# Remodelling a nanobody interface on a Colwellia HMA domain

The surface covered by this nanobody (VHH) consists of a helix, a short loop and the exposed edge of a β-strand. It belongs to an HMA domain-containing protein from Colwellia. All structures and outcomes described here were computed, not measured by experiment.

Target sequence: MSTEIEITVGIFKCQSDQEIFYQRLSEVTGIAKIVHSENRVQIWVNDKQSPQAFKDVSALCDIWHLSFRIIS

Starting nanobody: QVQLVESGGGSAQPGGSLRLSCAVSGSFSSILNAGWFRQAPGKQRELVARISSGDGSTNYADSVKGRFTISRDNGWNTVYLQSNSLKPEDSAVYYCNVFVYYAESGTLERYWGQGTQVTVSS

Folding the sequences together gives this model.
Amino acid sequence: MSTEIEITVGIFKCQSDQEIFYQRLSEVTGIAKIVHSENRVQIWVNDKQSPQAFKDVSALCDIWHLSFRIIS
Amino acid sequence: QVQLVESGGGSAQPGGSLRLSCAVSGSFSSILNAGWFRQAPGKQRELVARISSGDGSTNYADSVKGRFTISRDNGWNTVYLQSNSLKPEDSAVYYCNVFVYYAESGTLERYWGQGTQVTVSS
Repeated sequence: MSTEIEITVGIFKCQSDQEIFYQRLSEVTGIAKIVHSENRVQIWVNDKQSPQAFKDVSALCDIWHLSFRIIS
Repeated sequence: QVQLVESGGGSAQPGGSLRLSCAVSGSFSSILNAGWFRQAPGKQRELVARISSGDGSTNYADSVKGRFTISRDNGWNTVYLQSNSLKPEDSAVYYCNVFVYYAESGTLERYWGQGTQVTVSS
């Protein structure tokens, strides 16, 4: 099973910022899937790695000045 | 769907070498990165090495730096891990993974192989 996290993003000013953000997300070990739709990025995290993945996502969102919430 | 098949595992003596291979097949738009993870009994799966498709940058666990090298062929059909100076603590099941992009759905998804056992005698 997996936990869903939803990140509220604005409009990326350029494609390179978007690509950098996805690259950083993909480096979080517990993330299995990432879907971007409008101003939301949804990620799915494996349950076994949820505590560490939550810390990593929270830190990434802090650096990028984004908010997130856990769906589930 | 993407399939990953690891090979090249087996037994080694301390100080020995093994070359792991990960055959990548299936349909997708592009690969974002590929990596090798390992898991010993009773432990969590840990990153060993990762290589990015964009700039080709690599990332290694401190415990393997200088001993292991991740690489891939030009087409990303195969991802390799050259494992030198093997130690008993390197014994684990090694898993290949890729993070792929599907342009039609705007989705990025991680895939894992079945694993290949590496055993280094103590």

Residues are numbered sequentially along each chain, not by an antibody scheme. At the start, the nanobody's CDR1 and CDR2 met the target helix around Q23, S26 and E27, while CDR3 ran along the target's loop and strand from I31 to V35. Every substitution was made in the nanobody and compared with the working design, the best obtained up to that point.

## Variant 1: L108->S

L108 in CDR3 rested against target Y22 and I34 and shared a backbone hydrogen bond with I34. The variant scored about level with the starting design and was not kept. Serine lost the side-chain packing but retained the backbone bond. New hydrogen bonds, from binder S52 to target E27 and binder G106 to target H36, may have compensated.

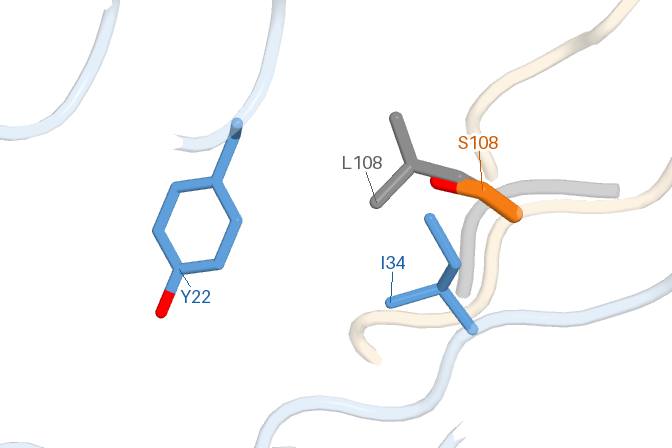
L108->S near target Y22 and I34, with the old side chain gray, the new one orange and target residues blue. The close-ups each come from a single predicted structure, whose polar contacts are dashed; the description keeps to bonds found in a majority of the models.

## Variant 2: S52->Q/L108->S/R110->N

Alongside the same change at 108, this variant replaced S52 in CDR2, hydrogen-bonded to target Q23, and R110 in CDR3, bonded to the target backbone at S26, V28, I31 and A32. A large predicted loss followed, with no reliable binding mode. Since S108 had been tolerated alone, suspicion fell on the other substitutions; asparagine probably lacked arginine's reach into the loop.

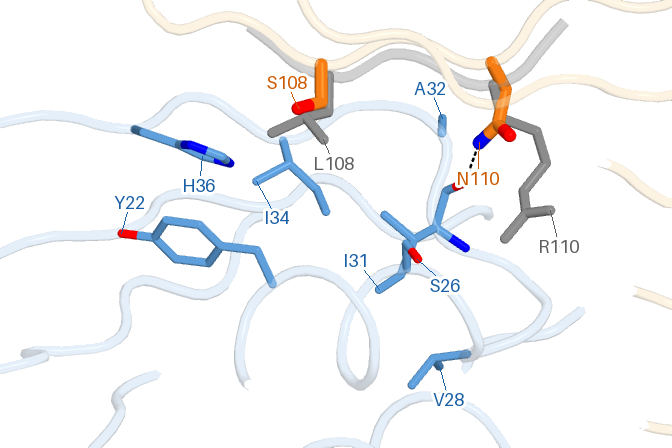
R110->N and L108->S near target Y22, S26, I31, A32 and I34.

## Variant 3: F99->L/L108->V

F99 in CDR3 lay against target S26, I31 and I34, the last of which L108 also touched. By the model, the variant was far less likely to bind, and it could not be placed with confidence. Shrinking both side chains may have left this largely nonpolar patch underfilled.

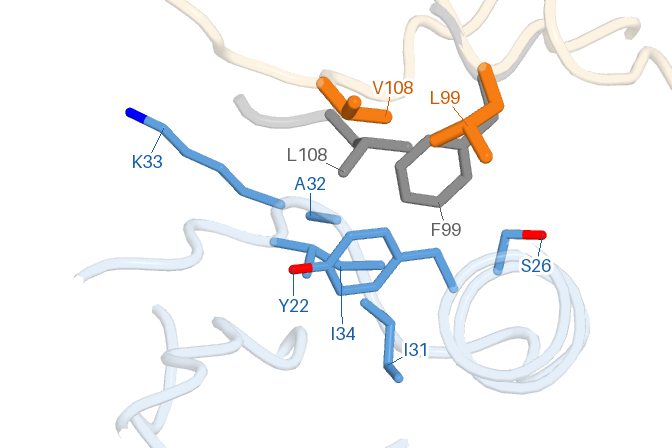
L108->V and F99->L, laid onto the earlier pose, near target Y22, S26, I31 and I34.

## Variant 4: L108->Q/E109->N

L108 covered target Y22 and I34, and its neighbour E109 leaned on target K33. The pair scored below the working design, and its placement was uncertain. Removing a negative charge beside the lysine may have mattered, since position 108 had already accepted a polar residue.

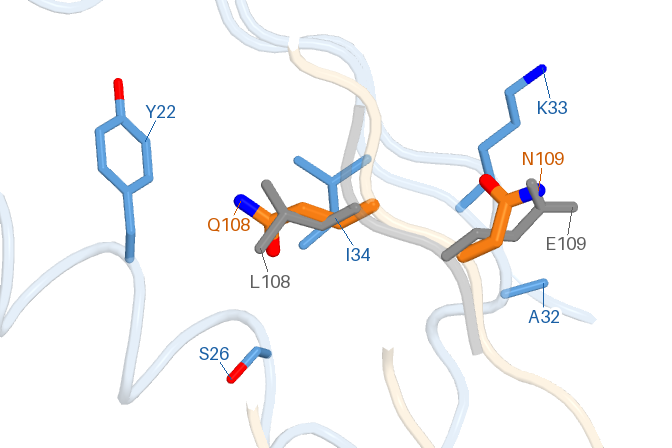
L108->Q and E109->N near target Y22, K33 and I34.

## Variant 5: L108->W

Here the leucine beside target Y22 and I34 became a large aromatic residue. The result was a predicted gain, and this variant became the working design. W108 preserved the leucine's contacts and extended to target H36, which also formed a backbone hydrogen bond with binder G106. The broad indole ring probably covered more of the surface between helix and strand.

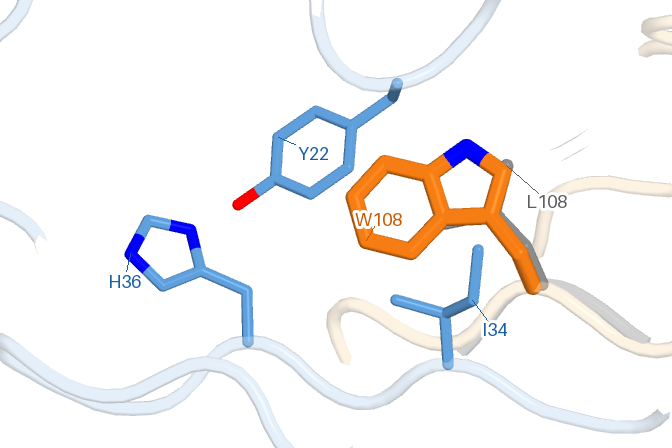
L108->W near target Y22, I34 and H36.

## Variant 6: R50->K/S52->R/W108->L

In the working design, CDR2 residues R50 and S52 both hydrogen-bonded to target E27, and W108 spanned target Y22, I34 and H36. The variant scored below it. K50 and R52 each formed a salt bridge with E27, although R52 also approached the positively charged target R24. L108 touched only I34, so the lost aromatic packing plausibly outweighed any electrostatic benefit.

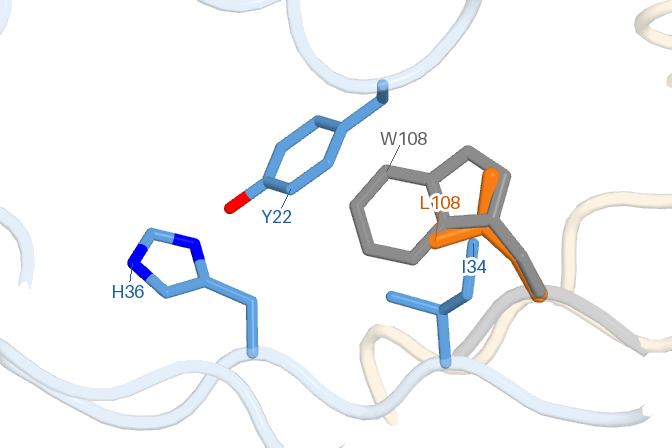
W108->L near target Y22, I34 and H36.

## Variant 7: R110->L

R110 hydrogen-bonded to the backbone of target S26 and I31, and met A32 through both packing and a backbone bond. This single substitution made binding far less likely, by the model, and left no dependable pose. Leucine's side chain cannot donate hydrogen bonds, which suggests that this design relied on arginine to engage the carbonyls at the end of the helix.

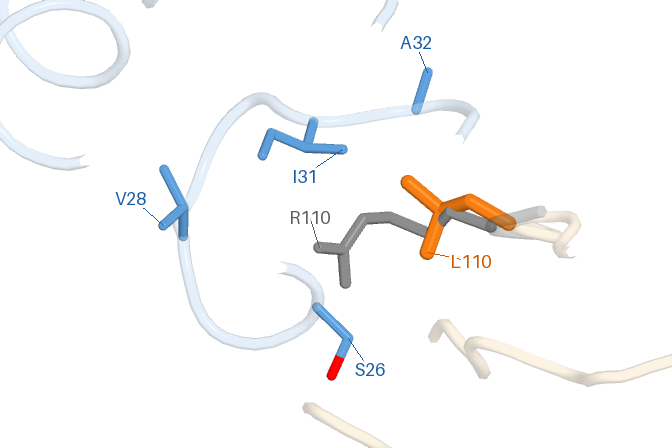
R110->L, laid onto the earlier pose, near target S26, V28, I31 and A32.

## Variant 8: S52->A/R110->Y

S52 was bonded to target E27, and R110 to the backbone of target S26 and I31. The variant scored far below the working design, with no settled orientation. Alanine removed a hydroxyl, and the rigid tyrosine was probably a poor mimic of arginine's flexible, branched hydrogen-bond donor.

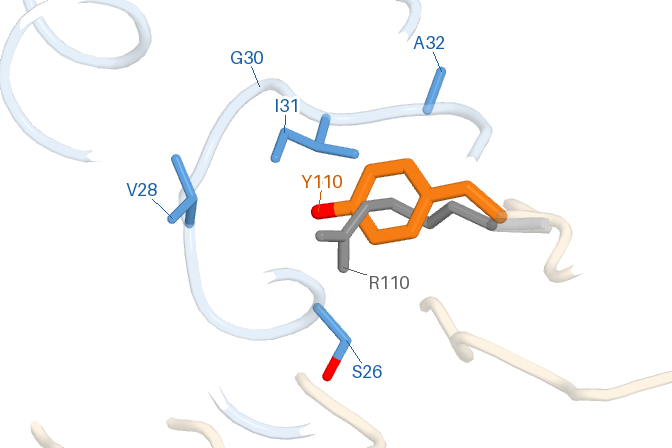
R110->Y, laid onto the earlier pose, near target S26, V28, I31 and A32.

## Variant 9: S53->T/T107->S/R110->L

S53 in CDR2 only grazed target Q23, T107 in CDR3 rested on target K33 and V35, and R110 held the target loop. The predicted loss was large, and the complex was again poorly defined. R110->L alone had done as much, and the two conservative changes did not rescue it.

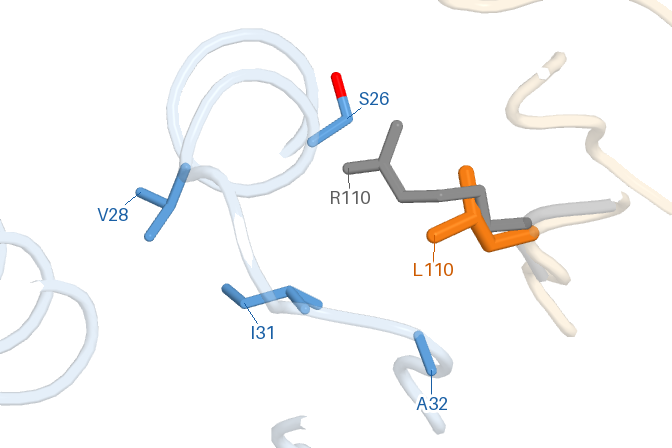
R110->L, laid onto the earlier pose, near target S26, V28, I31 and A32.

## Variant 10: S52->F/F99->N/E104->G

S52 bonded to target E27, F99 covered target S26, I31 and I34, and E104 in CDR3 had no stable partner. The model found this variant far less likely to bind and gave no trustworthy placement. A small polar residue over the nonpolar patch, or a phenyl ring beside the glutamate, could have been responsible.

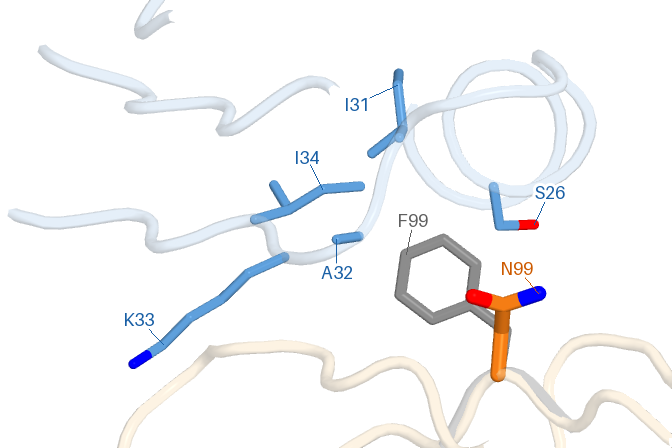
F99->N, laid onto the earlier pose, near target S26, I31 and I34.

## Variant 11: S52->R/G106->P

S52 hydrogen-bonded to target E27, while G106 in CDR3 made a backbone bond with target H36. This combination scored above the working design and replaced it. R52 lay along target Q23 and formed a salt bridge with E27, despite the nearby target R24. P106 kept the backbone bond and may have stiffened CDR3. Neither substitution was tested alone, so the credit could not be divided.

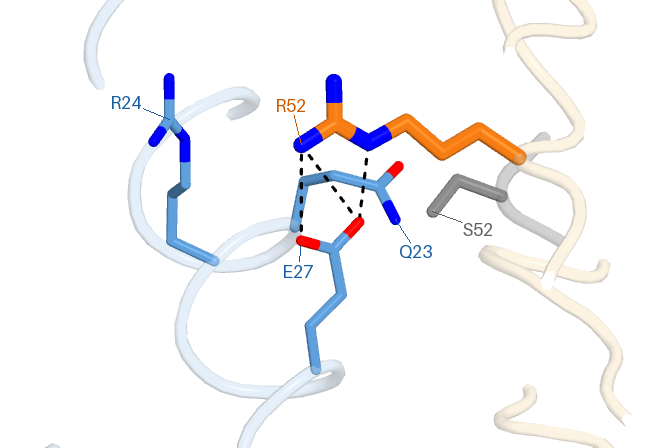
S52->R near target Q23, R24 and E27.

## Variant 12: F99->W

The phenylalanine over target S26, I31 and I34 was enlarged. No clear change was predicted, and the working design kept F99. Tryptophan added packing against target A32 and K33 and a hydrogen bond to the S26 backbone, while binder L32 and N33 gained contacts with target Q23. The new backbone bond may have added little because R110 already engaged S26.

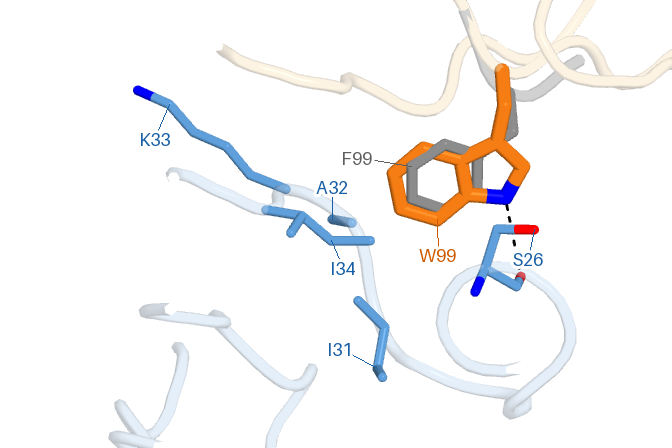
F99->W near target S26, I31, A32, K33 and I34.

## Variant 13: L32->Q/R110->Y

Binder L32 in CDR1 brushed target Y22, Q23 and S26, and R110 bonded to the target backbone from S26 to A32. The variant fell far below the working design and could not be docked convincingly. Its resemblance to variant 8 pointed toward Y110, although tyrosine was never tested alone.

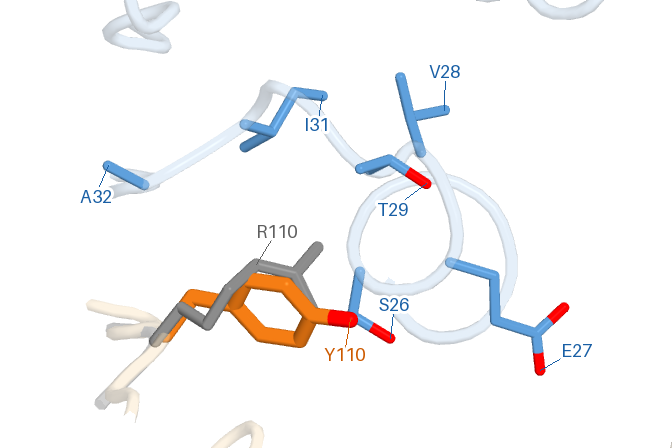
R110->Y, laid onto the earlier pose, near target S26, V28, I31 and A32.

## Variant 14: R52->S/S105->T/R110->H

R52 contacted target Q23 and E27, S105 in CDR3 skimmed target H36, and R110 held the target loop. The outcome was a predicted loss. S52 gave up the salt bridge, and T105 remained peripheral. H110 kept bonds to the backbone of target S26 and A32 but not V28 or I31, and F99 lost its contact with I31. Histidine seemed to replace arginine only in part.

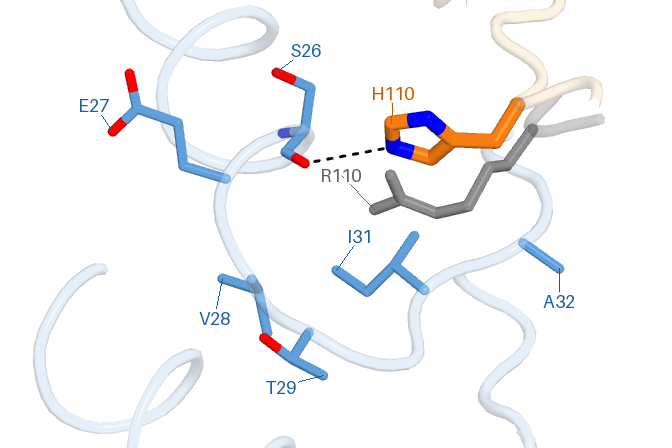
R110->H near target S26, V28, I31 and A32.

## Variant 15: N33->I/F99->Y

Binder N33 in CDR1 hydrogen-bonded to target S26, which F99 also touched along with target I31 and I34. Binding became far less likely in the model, and the pose was unresolved. Isoleucine could not keep the hydrogen bond, and tyrosine's hydroxyl may have fitted the patch poorly.

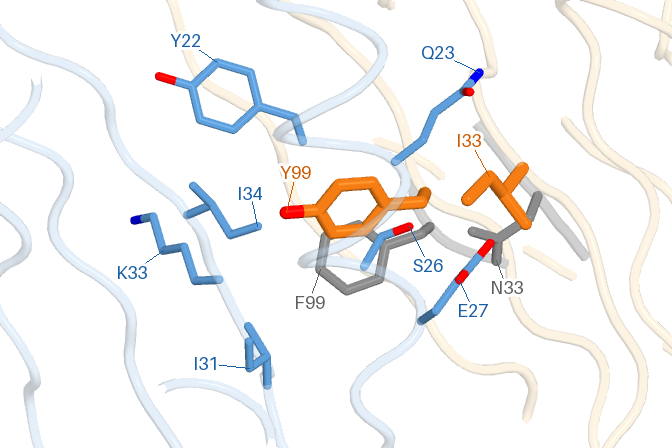
F99->Y and N33->I near target Q23, S26, I31 and I34.

## Variant 16: R52->Y/Y101->F/P106->G

R52 met target Q23 and E27, Y101 in CDR3 had no consistent contact, and P106 bonded to the backbone of target H36. The variant scored far below the working design. Y52 still touched Q23 but exchanged the salt bridge for a hydrogen bond, G106 kept its backbone bond, and binder E109 lost target K33. These modest shifts did not fully explain so large a drop.

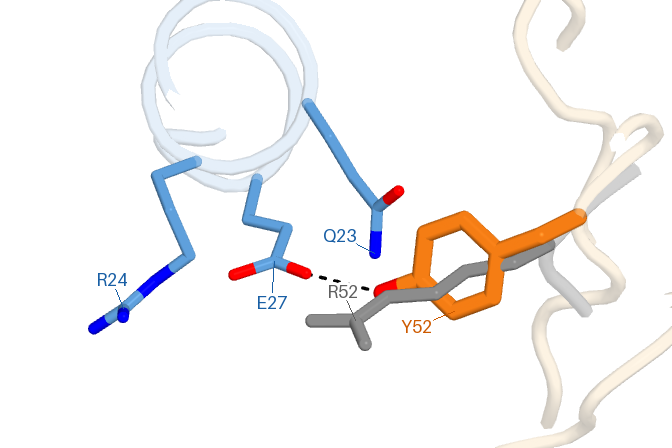
R52->Y near target Q23, R24 and E27.

## Variant 17: R50->S/F99->Y/P106->H

R50 leaned on target E27, F99 covered target S26, I31 and I34, and P106 paired with target H36. A large loss was predicted. The nanobody shifted: S50 hydrogen-bonded to E27 and Y99 to the I31 backbone, but R52 lost its salt bridge and H106 only skimmed the strand. The new bonds apparently did not repay those disrupted.

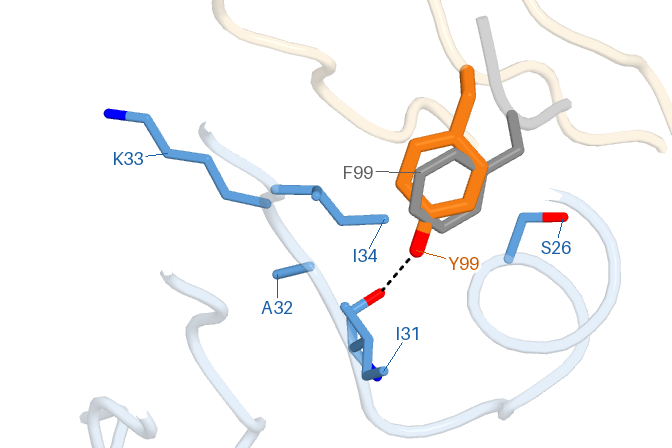
F99->Y near target S26, I31 and I34.

## Variant 18: R50->Y/R52->Q/F99->I

Both arginines flanking target E27 were replaced, together with the ring over target S26, I31 and I34. By the model, the variant was much less likely to bind, and no credible pose emerged. Losing the positive charges, the aromatic surface or both could account for this.

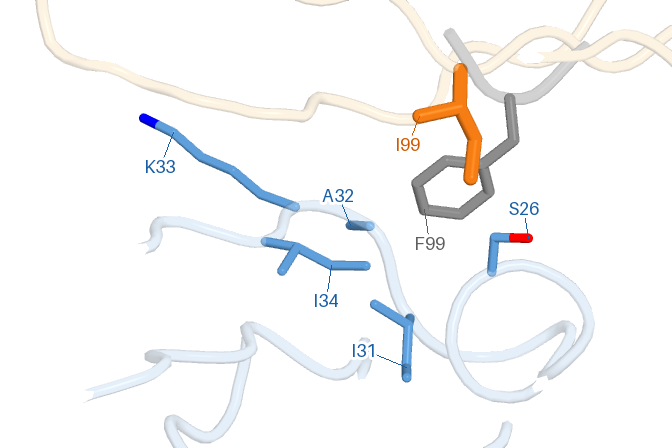
F99->I, laid onto the earlier pose, near target S26, I31 and I34.

## Variant 19: F28->Y/F99->W/R110->L

F28 in CDR1 had no steady partner, F99 covered target S26, I31 and I34, and R110 bonded to the target backbone at S26, V28, I31 and A32. The variant scored above the working design and was adopted. W99 spread across target I31 to I34 and hydrogen-bonded to the S26 backbone, while L110 retained only the A32 contacts. Binder L32 and N33 engaged the helix more fully, T107 lost target V35, and Y28 made no stable contact.

W99 may have taken over arginine's bond to S26, making room for a leucine that had been costly alongside F99. This remained an inference, since F28->Y came with it and the background had changed since variant 7.

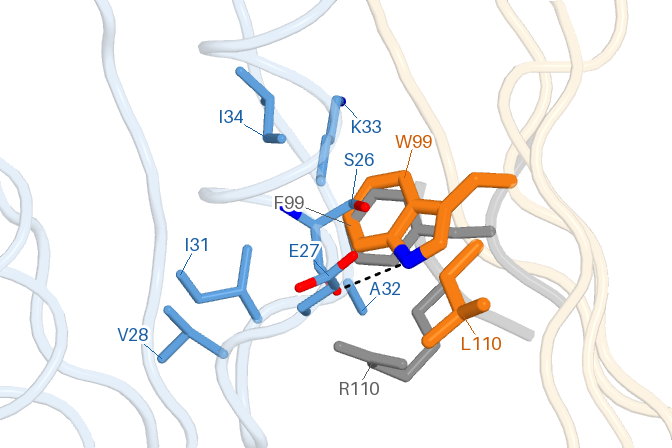
F99->W and R110->L near target S26, I31, A32, K33 and I34.

## The resulting design

Variant 19 was the best overall, scoring far above the start with a confidently predicted interface. It carried F28->Y/S52->R/F99->W/G106->P/L108->W/R110->L.

Final nanobody: QVQLVESGGGSAQPGGSLRLSCAVSGSYSSILNAGWFRQAPGKQRELVARIRSGDGSTNYADSVKGRFTISRDNGWNTVYLQSNSLKPEDSAVYYCNVWVYYAESPTWELYWGQGTQVTVSS

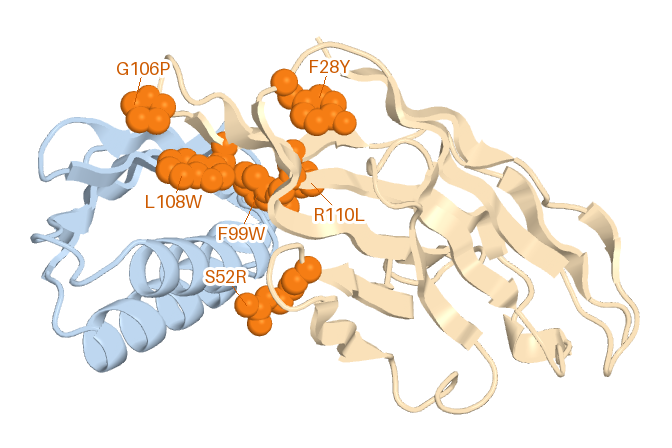
The final complex, with the target pale blue, the nanobody pale orange and the side chains that differ from the start as orange spheres.

## What this target wants from a binder

The predictions favored a CDR3 paired with the target strand, with backbone bonds from binder positions 106, 108 and 110 to target H36, I34 and A32. Tryptophan at 108, covering target Y22, I34 and H36, was the only substitution to give a predicted gain alone. Position 99 favored phenylalanine or tryptophan over target I31 and I34. The target S26 backbone appeared to need a side-chain donor, either R110 or W99.

Along the helix, the favored design placed L32 against target Y22 and Q23, N33 in hydrogen bonds with Q23 and S26, R50 against E27, and R52 against Q23. R52 arrived together with P106, and its salt bridge to E27 was absent from the final model, so its charge alone should not be credited.

The predictions argued against removing R110 with nothing to replace its hydrogen bonding. Smaller residues or tyrosine at 99, and uncharged residues at 50 and 52 in place of the arginines, also accompanied predicted losses, though only in combination with other substitutions.